A protein surface that mixes aromatic rings with charges of both signs poses a chemical problem: a binder has to cover the greasy parts without stranding polar groups away from water. Here that surface belongs to a GCN5-related N-acetyltransferase from Alteromonadaceae, and the partner is a helical, 93-residue minibinder. All structures and binding effects described come from computational prediction, not laboratory measurement.

Target sequence: MYTSFFQSQPKKSAQLKSTERLNNLEQFLHYAKNVLPSIALTKKNAWPIQHDHCFMRVILDNVVGCAWYEVIPSPAYKNLTDEQASAALNLARQIATESVSLHALNQRSKQWRNKQLKLEF

Starting binder: NGVNVMKRLNETLMGIVERATDEQYEDYIREVREMIEDARRRADAISRRMARGEATLEEVDEYQIYKDLMQVLDAVLEALQARLAAARRRAAQ

Predicted complex (target, then binder):
């Protein structure tokens, strides 16, 4: 029986989608851990943040619109949805090319976290 | 799960900040900086093992939890520093 060549390929399509999610996540982590801190070093004090955990904070907060631990389980890196991983990578690339304001993204992140402190009325 | 851990930790530490007296801010700042540095050292040790292909999956999770922890501690540190600055302004009047 010629099982269709593509009938034996459905696992590859699912594996390709899983690979795309893993690839997006791995690329995002590479940006946060290596690419963005390296660019920050070349900028001297022009960028408001320099370290990998700061880039993780700023990117993930802005992807979810709040302190990320309100909606993403820790450890964050393995608990992103497909859409969150794709958005995080896209935002990391925009920071690297300076097509968005890192200063504005950092201020929004800090405001969300400071708002949690100031829930006292 | 992990959301509850970091959210609860943040709530606990910020509660301590809220209850702190003006005289405690400098000591708490020193303590939080030490916690950040300890988390950094522990993460760096795992990172070296990861680079050699020697880290377990549990160690990778631990590494990332230290990195998440550093984000929470940074926010606590900023809160303490802002409160110390405000306390110093009041004392200068």
């Amino acid at each position: 029986m010629y099982t269709s060549f593509f009938q034996s390929q459905p696992k590859k399509s699912a594996q390709l989608k899983s690979t795309e999610r893993l690839n997006n996540l791995e690329q995002f982590l590479h940006y946060a851990k290596n690419v963005l801190p390296s660019i920050a070093l070349t900028k001297k004090n022009a960028w408001p943040i320099q370290h990998d955990h700061c880039f993780m904070r700023v990117i993930l907060d802005n992807v979810v619109g709040c302190a990320w631990y309100e909606v993403i389980p820790s450890p964050a890196y393995k608990n992103l949805t497909d859409e969150q991983a794709s958005a995080a990578l896209n935002l990391a690339r925009q920071i690297a090319t300076e097509s968005v304001s890192l200063h504005a993204l950092n201020q929004r992140s800090k405001q969300w976290r400071n708002k949690q402190l100031k829930l006292e009325f | 799960n992990g959301v509850n851990v970091m959210k609860r930790l943040n709530e606990t530490l910020m509660g301590i900040v809220e209850r702190a007296t003006d005289e405690q801010y400098e000591d708490y700042i020193r303590e939080v900086r030490e916690m950040i540095e300890d988390a950094r050292r522990r993460a760096d040790a795992i990172s070296r093992r990861m680079a050699r292909g020697e880290a377990t999956l549990e160690e990778v999770d631990e590494y990332q939890i230290y990195k998440d922890l550093m984000q929470v501690l940074d926010a606590v540190l900023e809160a303490l520093q802002a409160r110390l600055a405000a306390a110093r302004r009041r004392a200068a009047q």

Each variant makes substitutions in the reference, the best binder so far, and is compared with it.

Would p.Gly2Lys with p.Ser47Lys change how the binder holds the target, given that loop residue Gly2 makes no lasting contact and Ser47, in helix 2, grazes target Lys33? Yes, predicted binding is weaker. Neither lysine finds a steady partner, and binder Tyr63 loses its hydrogen bond to target Lys33, perhaps because added positive charge repels that side chain.

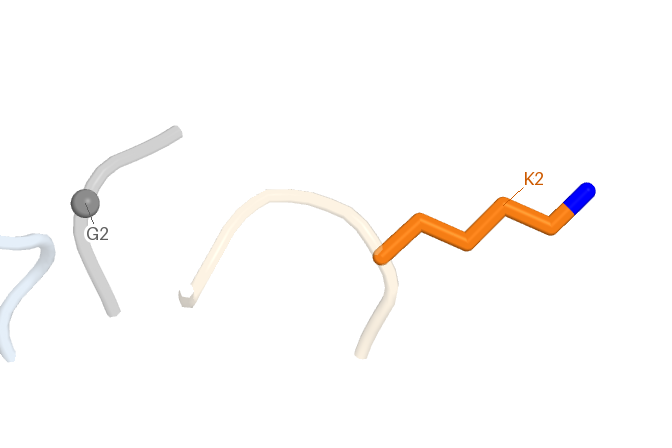
The p.Gly2Lys site, with the old residue gray and the new orange; target residues, blue elsewhere, are too distant to appear. Only one of the repeated predictions is pictured each time, with dashes for its possible hydrogen bonds; the discussion ignores those that don't recur across predictions.

Should p.Val72Tyr be avoided, where the helix 3 valine rests against target Tyr69? Yes, predicted binding drops. The new ring still meets Tyr69, but binder Lys7, Asn10 and Tyr63 lose polar links to the target, suggesting that its bulk displaces the binder.

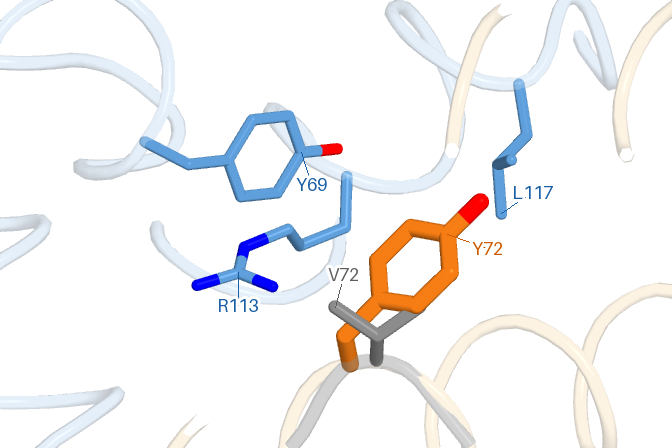
Substitution p.Val72Tyr beside target Tyr69, Arg113 and Leu117.

Is binding preserved when p.Leu57Ala and p.Ala75Asp replace two helix 3 residues lacking steady target contacts? It is predicted to be preserved and improved, and this variant becomes the reference. Asp75 forms a salt bridge with target Arg113, binder Ala82 and Arg83 reach target Phe121, and Ala57 remains unengaged. Charge pairing is a plausible cause, although neither substitution is tested alone.

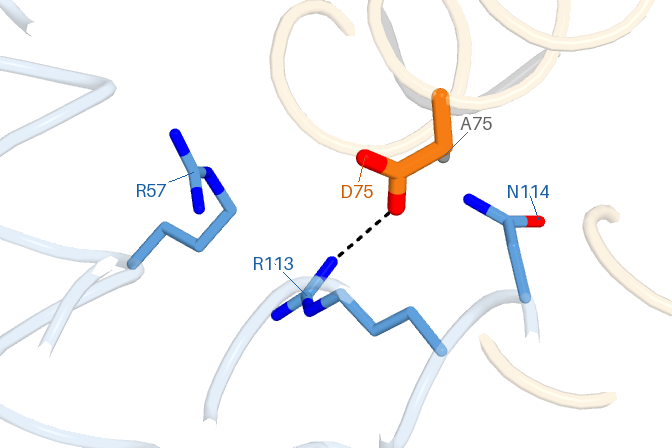
Substitution p.Ala75Asp near target Arg57, Arg113 and Asn114.

Binder Asp68, in helix 3, touches target Trp68 and hydrogen-bonds to the target's Ala76 backbone, while Asp75 pairs with target Arg113. Would p.Asp68Glu with p.Asp75Ala tighten or loosen the grip? Loosen it greatly, by prediction, leaving no reliable bound arrangement. Since the starting binder tolerates Ala75, the longer glutamate may fit poorly against the backbone, but the two effects are not separated.

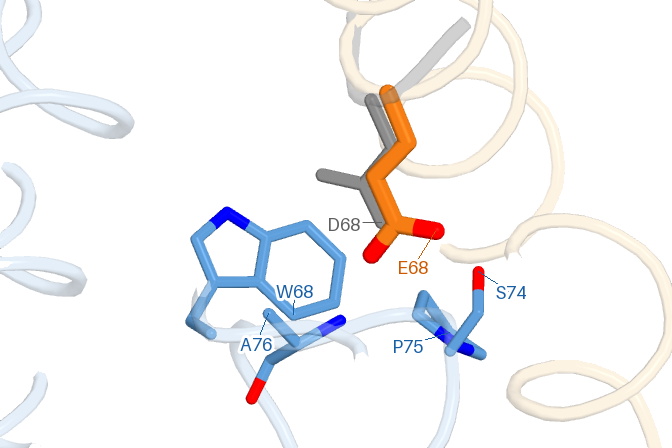
Substitution p.Asp68Glu, overlaid on the reference pose, with target Trp68, Ser74, Pro75 and Ala76.

Would p.Lys67Arg make any difference, where the helix 3 lysine lies against target His53 and forms a salt bridge with target Asp52? Yes, modelled binding weakens. Arginine keeps the salt bridge but loses the His53 contact, so shape seems to matter alongside charge.

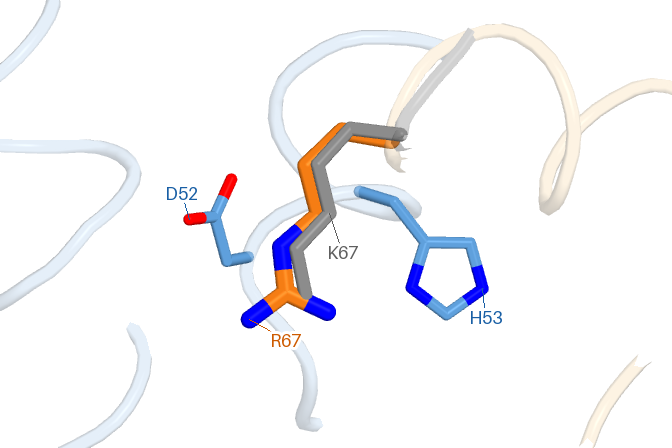
Substitution p.Lys67Arg beside target Asp52 and His53.

Is p.Asp61Gly one to avoid, given that this helix 3 aspartate hydrogen-bonds to target Tyr77 and pairs with target Lys78? Yes, computed binding falls. Glycine loses both interactions and only brushes Tyr77; its flexibility may also destabilize the helix.

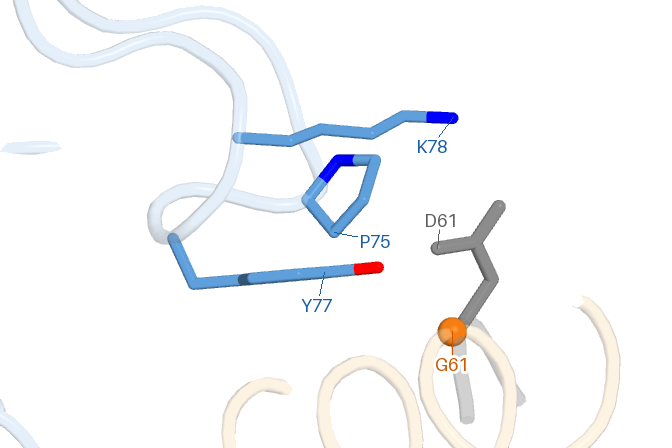
Substitution p.Asp61Gly with target Pro75, Tyr77 and Lys78.

Does binding survive p.Gln64Val, which replaces a helix 3 glutamine lying against target Tyr77? No, it is predicted to fall sharply, and no dependable complex emerges. Valine, short and branched near the backbone, may fail to reach the target while also suiting the helix poorly.

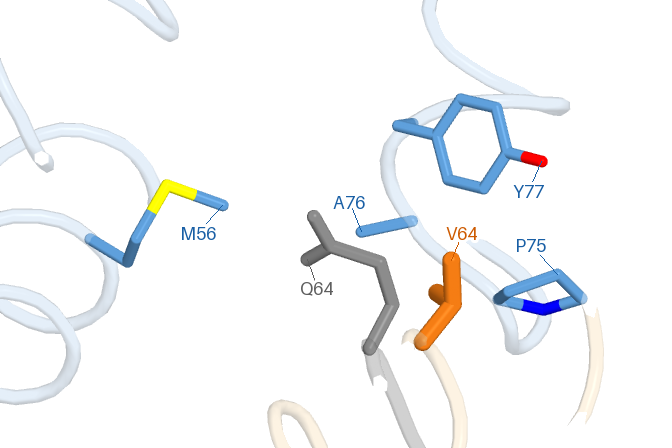
Substitution p.Gln64Val near target Met56, Pro75, Ala76 and Tyr77.

Would p.Met35Leu with p.Val60Ile tighten or loosen the hold, when Met35 in helix 2 has no stable target contact and Val60 in helix 3 skims target Tyr77? Likely neither, according to the prediction. Ile60 settles against Tyr77, Leu35 stays out of contact, and binder Arg83 loses target Phe121. Gain and loss may cancel, and neither substitution is kept.

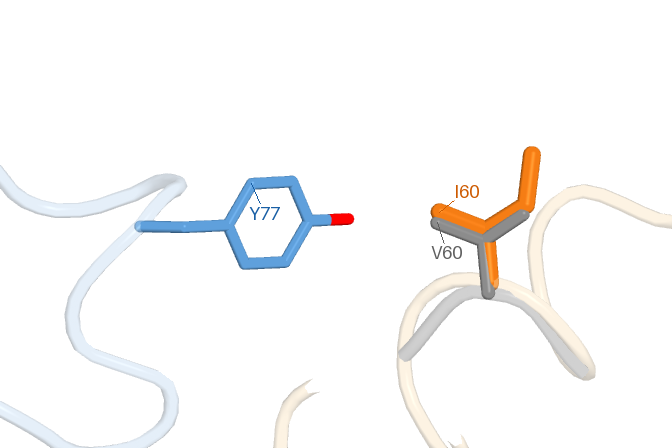
Substitution p.Val60Ile beside target Tyr77.

Binder Gln71, in helix 3, nestles among target His53, Arg57 and Trp68, hydrogen-bonding to the target's Trp68, Arg113 and His53 backbone. Would p.Gln71Asp alter binding? No, predicted binding is essentially unchanged, and the reference stands. Aspartate loses His53 but retains the Arg57 contact and Trp68 hydrogen bond, and its salt bridge with Arg113 may compensate.

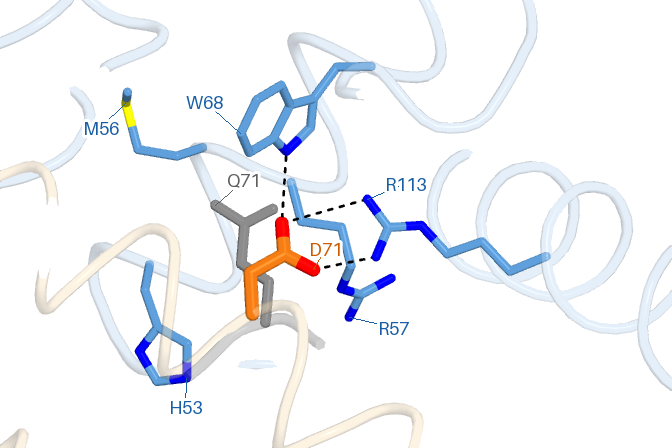
Substitution p.Gln71Asp among target His53, Met56, Arg57, Trp68 and Arg113.

Should p.Lys67Arg with p.Gln71Leu be avoided, considering the lysine's pairing with target Asp52 and the glutamine's hydrogen-bond network? Yes, predicted binding drops steeply, and the binder cannot be placed with confidence. The loss exceeds that from p.Lys67Arg alone, suggesting that leucine adds harm, perhaps by leaving polar partners unsatisfied.

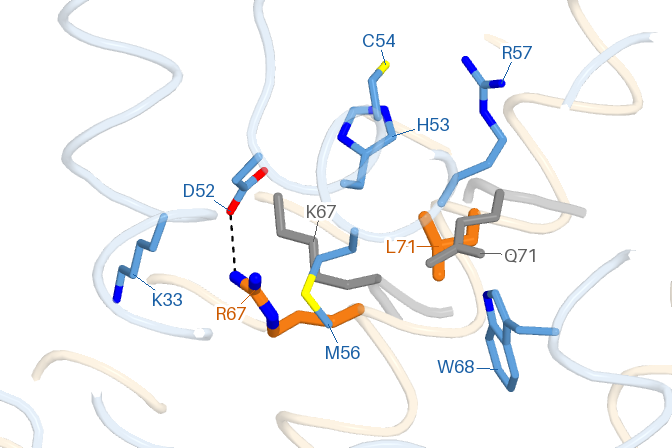
Substitutions p.Gln71Leu and p.Lys67Arg, with target residues including Asp52, His53, Arg57 and Trp68.

Is binding maintained with p.Ile65Ser, where the helix 3 isoleucine leans on target Pro75? No, it is reduced in the model. Serine scarcely reaches the proline ring, and the lost nonpolar contact apparently outweighs new contacts from binder Met6 to target Trp68 and binder Val60 to target Tyr77.

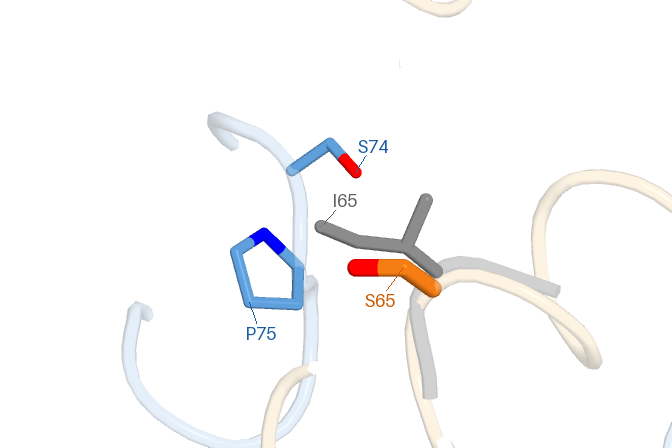
Substitution p.Ile65Ser beside target Ser74 and Pro75.

Would p.Glu18Ser, replacing a helix 1 glutamate that touches target Leu117, strengthen or weaken the grip? Probably neither, as modelled. Serine contacts target Phe121 instead, while binder Ala82 loses that ring, an apparently even trade that is not carried forward.

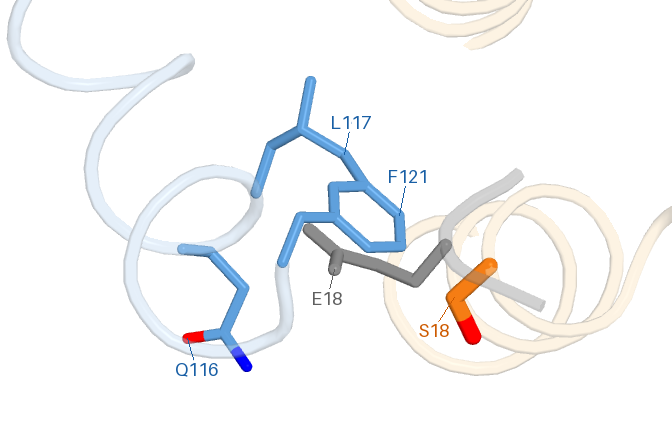
Substitution p.Glu18Ser near target Gln116, Leu117 and Phe121.

Would p.Glu18Met, at the same contact with target Leu117, leave binding any different? No, it is expected to stay about the same, and glutamate remains. Methionine keeps the Leu117 contact, and binder Ala82 again loses target Phe121. This position seems tolerant of varied size and charge.

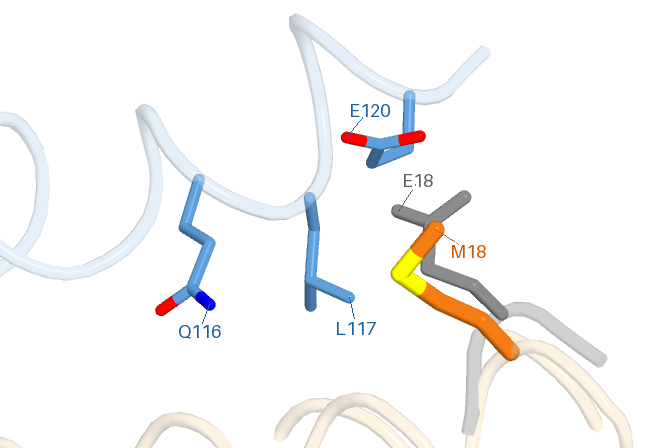
Substitution p.Glu18Met near target Gln116, Leu117 and Glu120.

Binder Gly2 has no steady partner, whereas Lys7 in helix 1 touches target Tyr69 and forms a salt bridge with target Glu70. Is p.Gly2Trp with p.Lys7Arg best avoided? Yes, predicted binding declines. Arginine retains the lysine's interactions and tryptophan gains none, so the contacts do not explain the decline.

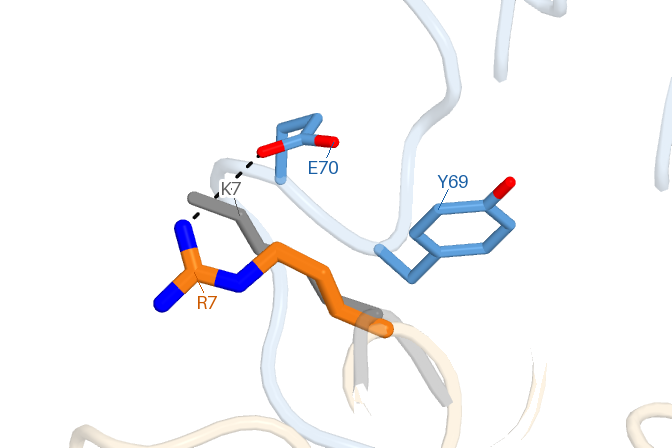
Substitution p.Lys7Arg beside target Tyr69 and Glu70.

Is binding preserved with p.Gln64Phe, which replaces the glutamine resting on target Tyr77? Preserved and improved, by prediction, making this variant the reference. Phenylalanine keeps Tyr77 and also reaches target Leu29 and Met56, while binder Val60 closes onto Tyr77. The ring probably covers a hydrophobic patch that glutamine is too polar, and valine too short, to exploit.

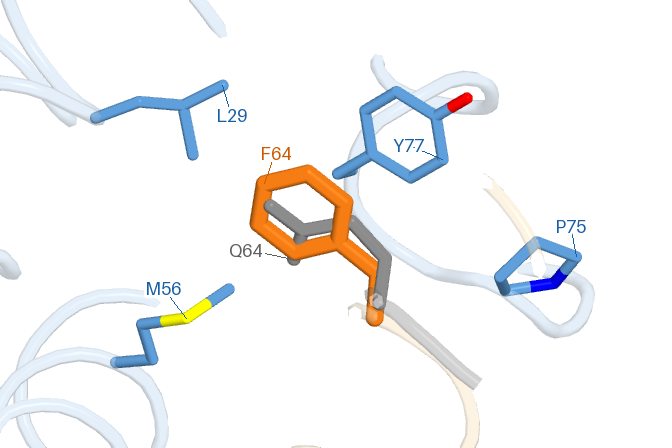
Substitution p.Gln64Phe among target Leu29, Met56, Pro75 and Tyr77.

Would p.Gln71Pro tighten or loosen the grip, given the glutamine's hydrogen bonds to target His53, Trp68 and Arg113? Loosen it, the prediction says. Proline touches target His53 and Arg57 but makes none of those bonds, and binder Asn10 and Tyr63 lose hydrogen bonds to target Tyr69 and Asp52, respectively. Distortion of helix 3 may contribute.

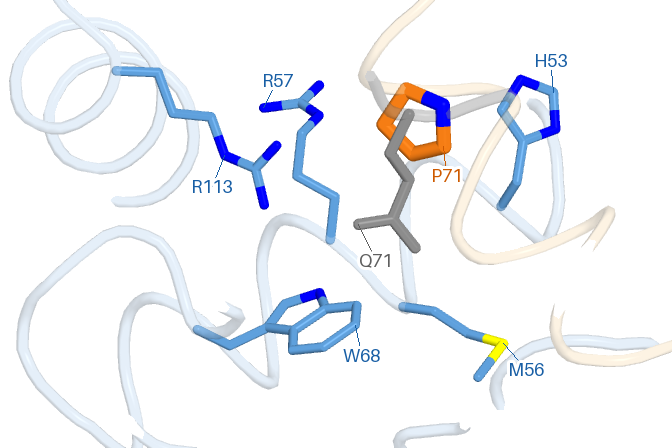
Substitution p.Gln71Pro among target His53, Met56, Arg57, Trp68 and Arg113.

The best design overall carries p.Leu57Ala, p.Gln64Phe and p.Ala75Asp, and is predicted to bind far better than the starting binder.

Final sequence: NGVNVMKRLNETLMGIVERATDEQYEDYIREVREMIEDARRRADAISRRMARGEATAEEVDEYFIYKDLMQVLDDVLEALQARLAAARRRAAQ

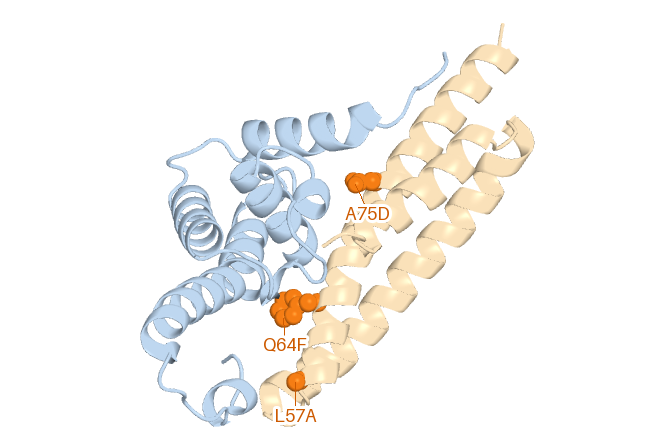
The final complex, with the target pale blue, the binder pale orange and side chains that differ from the start as orange spheres.

The predictions favor an interface carried by binder helix 3, supported by helix 1 contacts with target Tyr69 and Glu70. For nonpolar contact, they favor phenylalanine at binder position 64, facing target Leu29, Met56 and Tyr77, isoleucine at 65 against target Pro75, and compact valine at 72 against target Tyr69. Around these they favor matched charges: binder Asp61, Lys67 and Asp75 opposite target Lys78, Asp52 and Arg113, respectively. Binder position 71 suits a hydrogen-bonding side chain, glutamine or aspartate, and Asp68 is probably worth keeping, while positions 18, 35 and 60 tolerate the changes tried.

They disfavor small replacements at binder positions 61, 64 and 65, tyrosine at 72, proline and probably leucine at 71, and arginine at 67, where keeping the charge is not enough to keep the fit.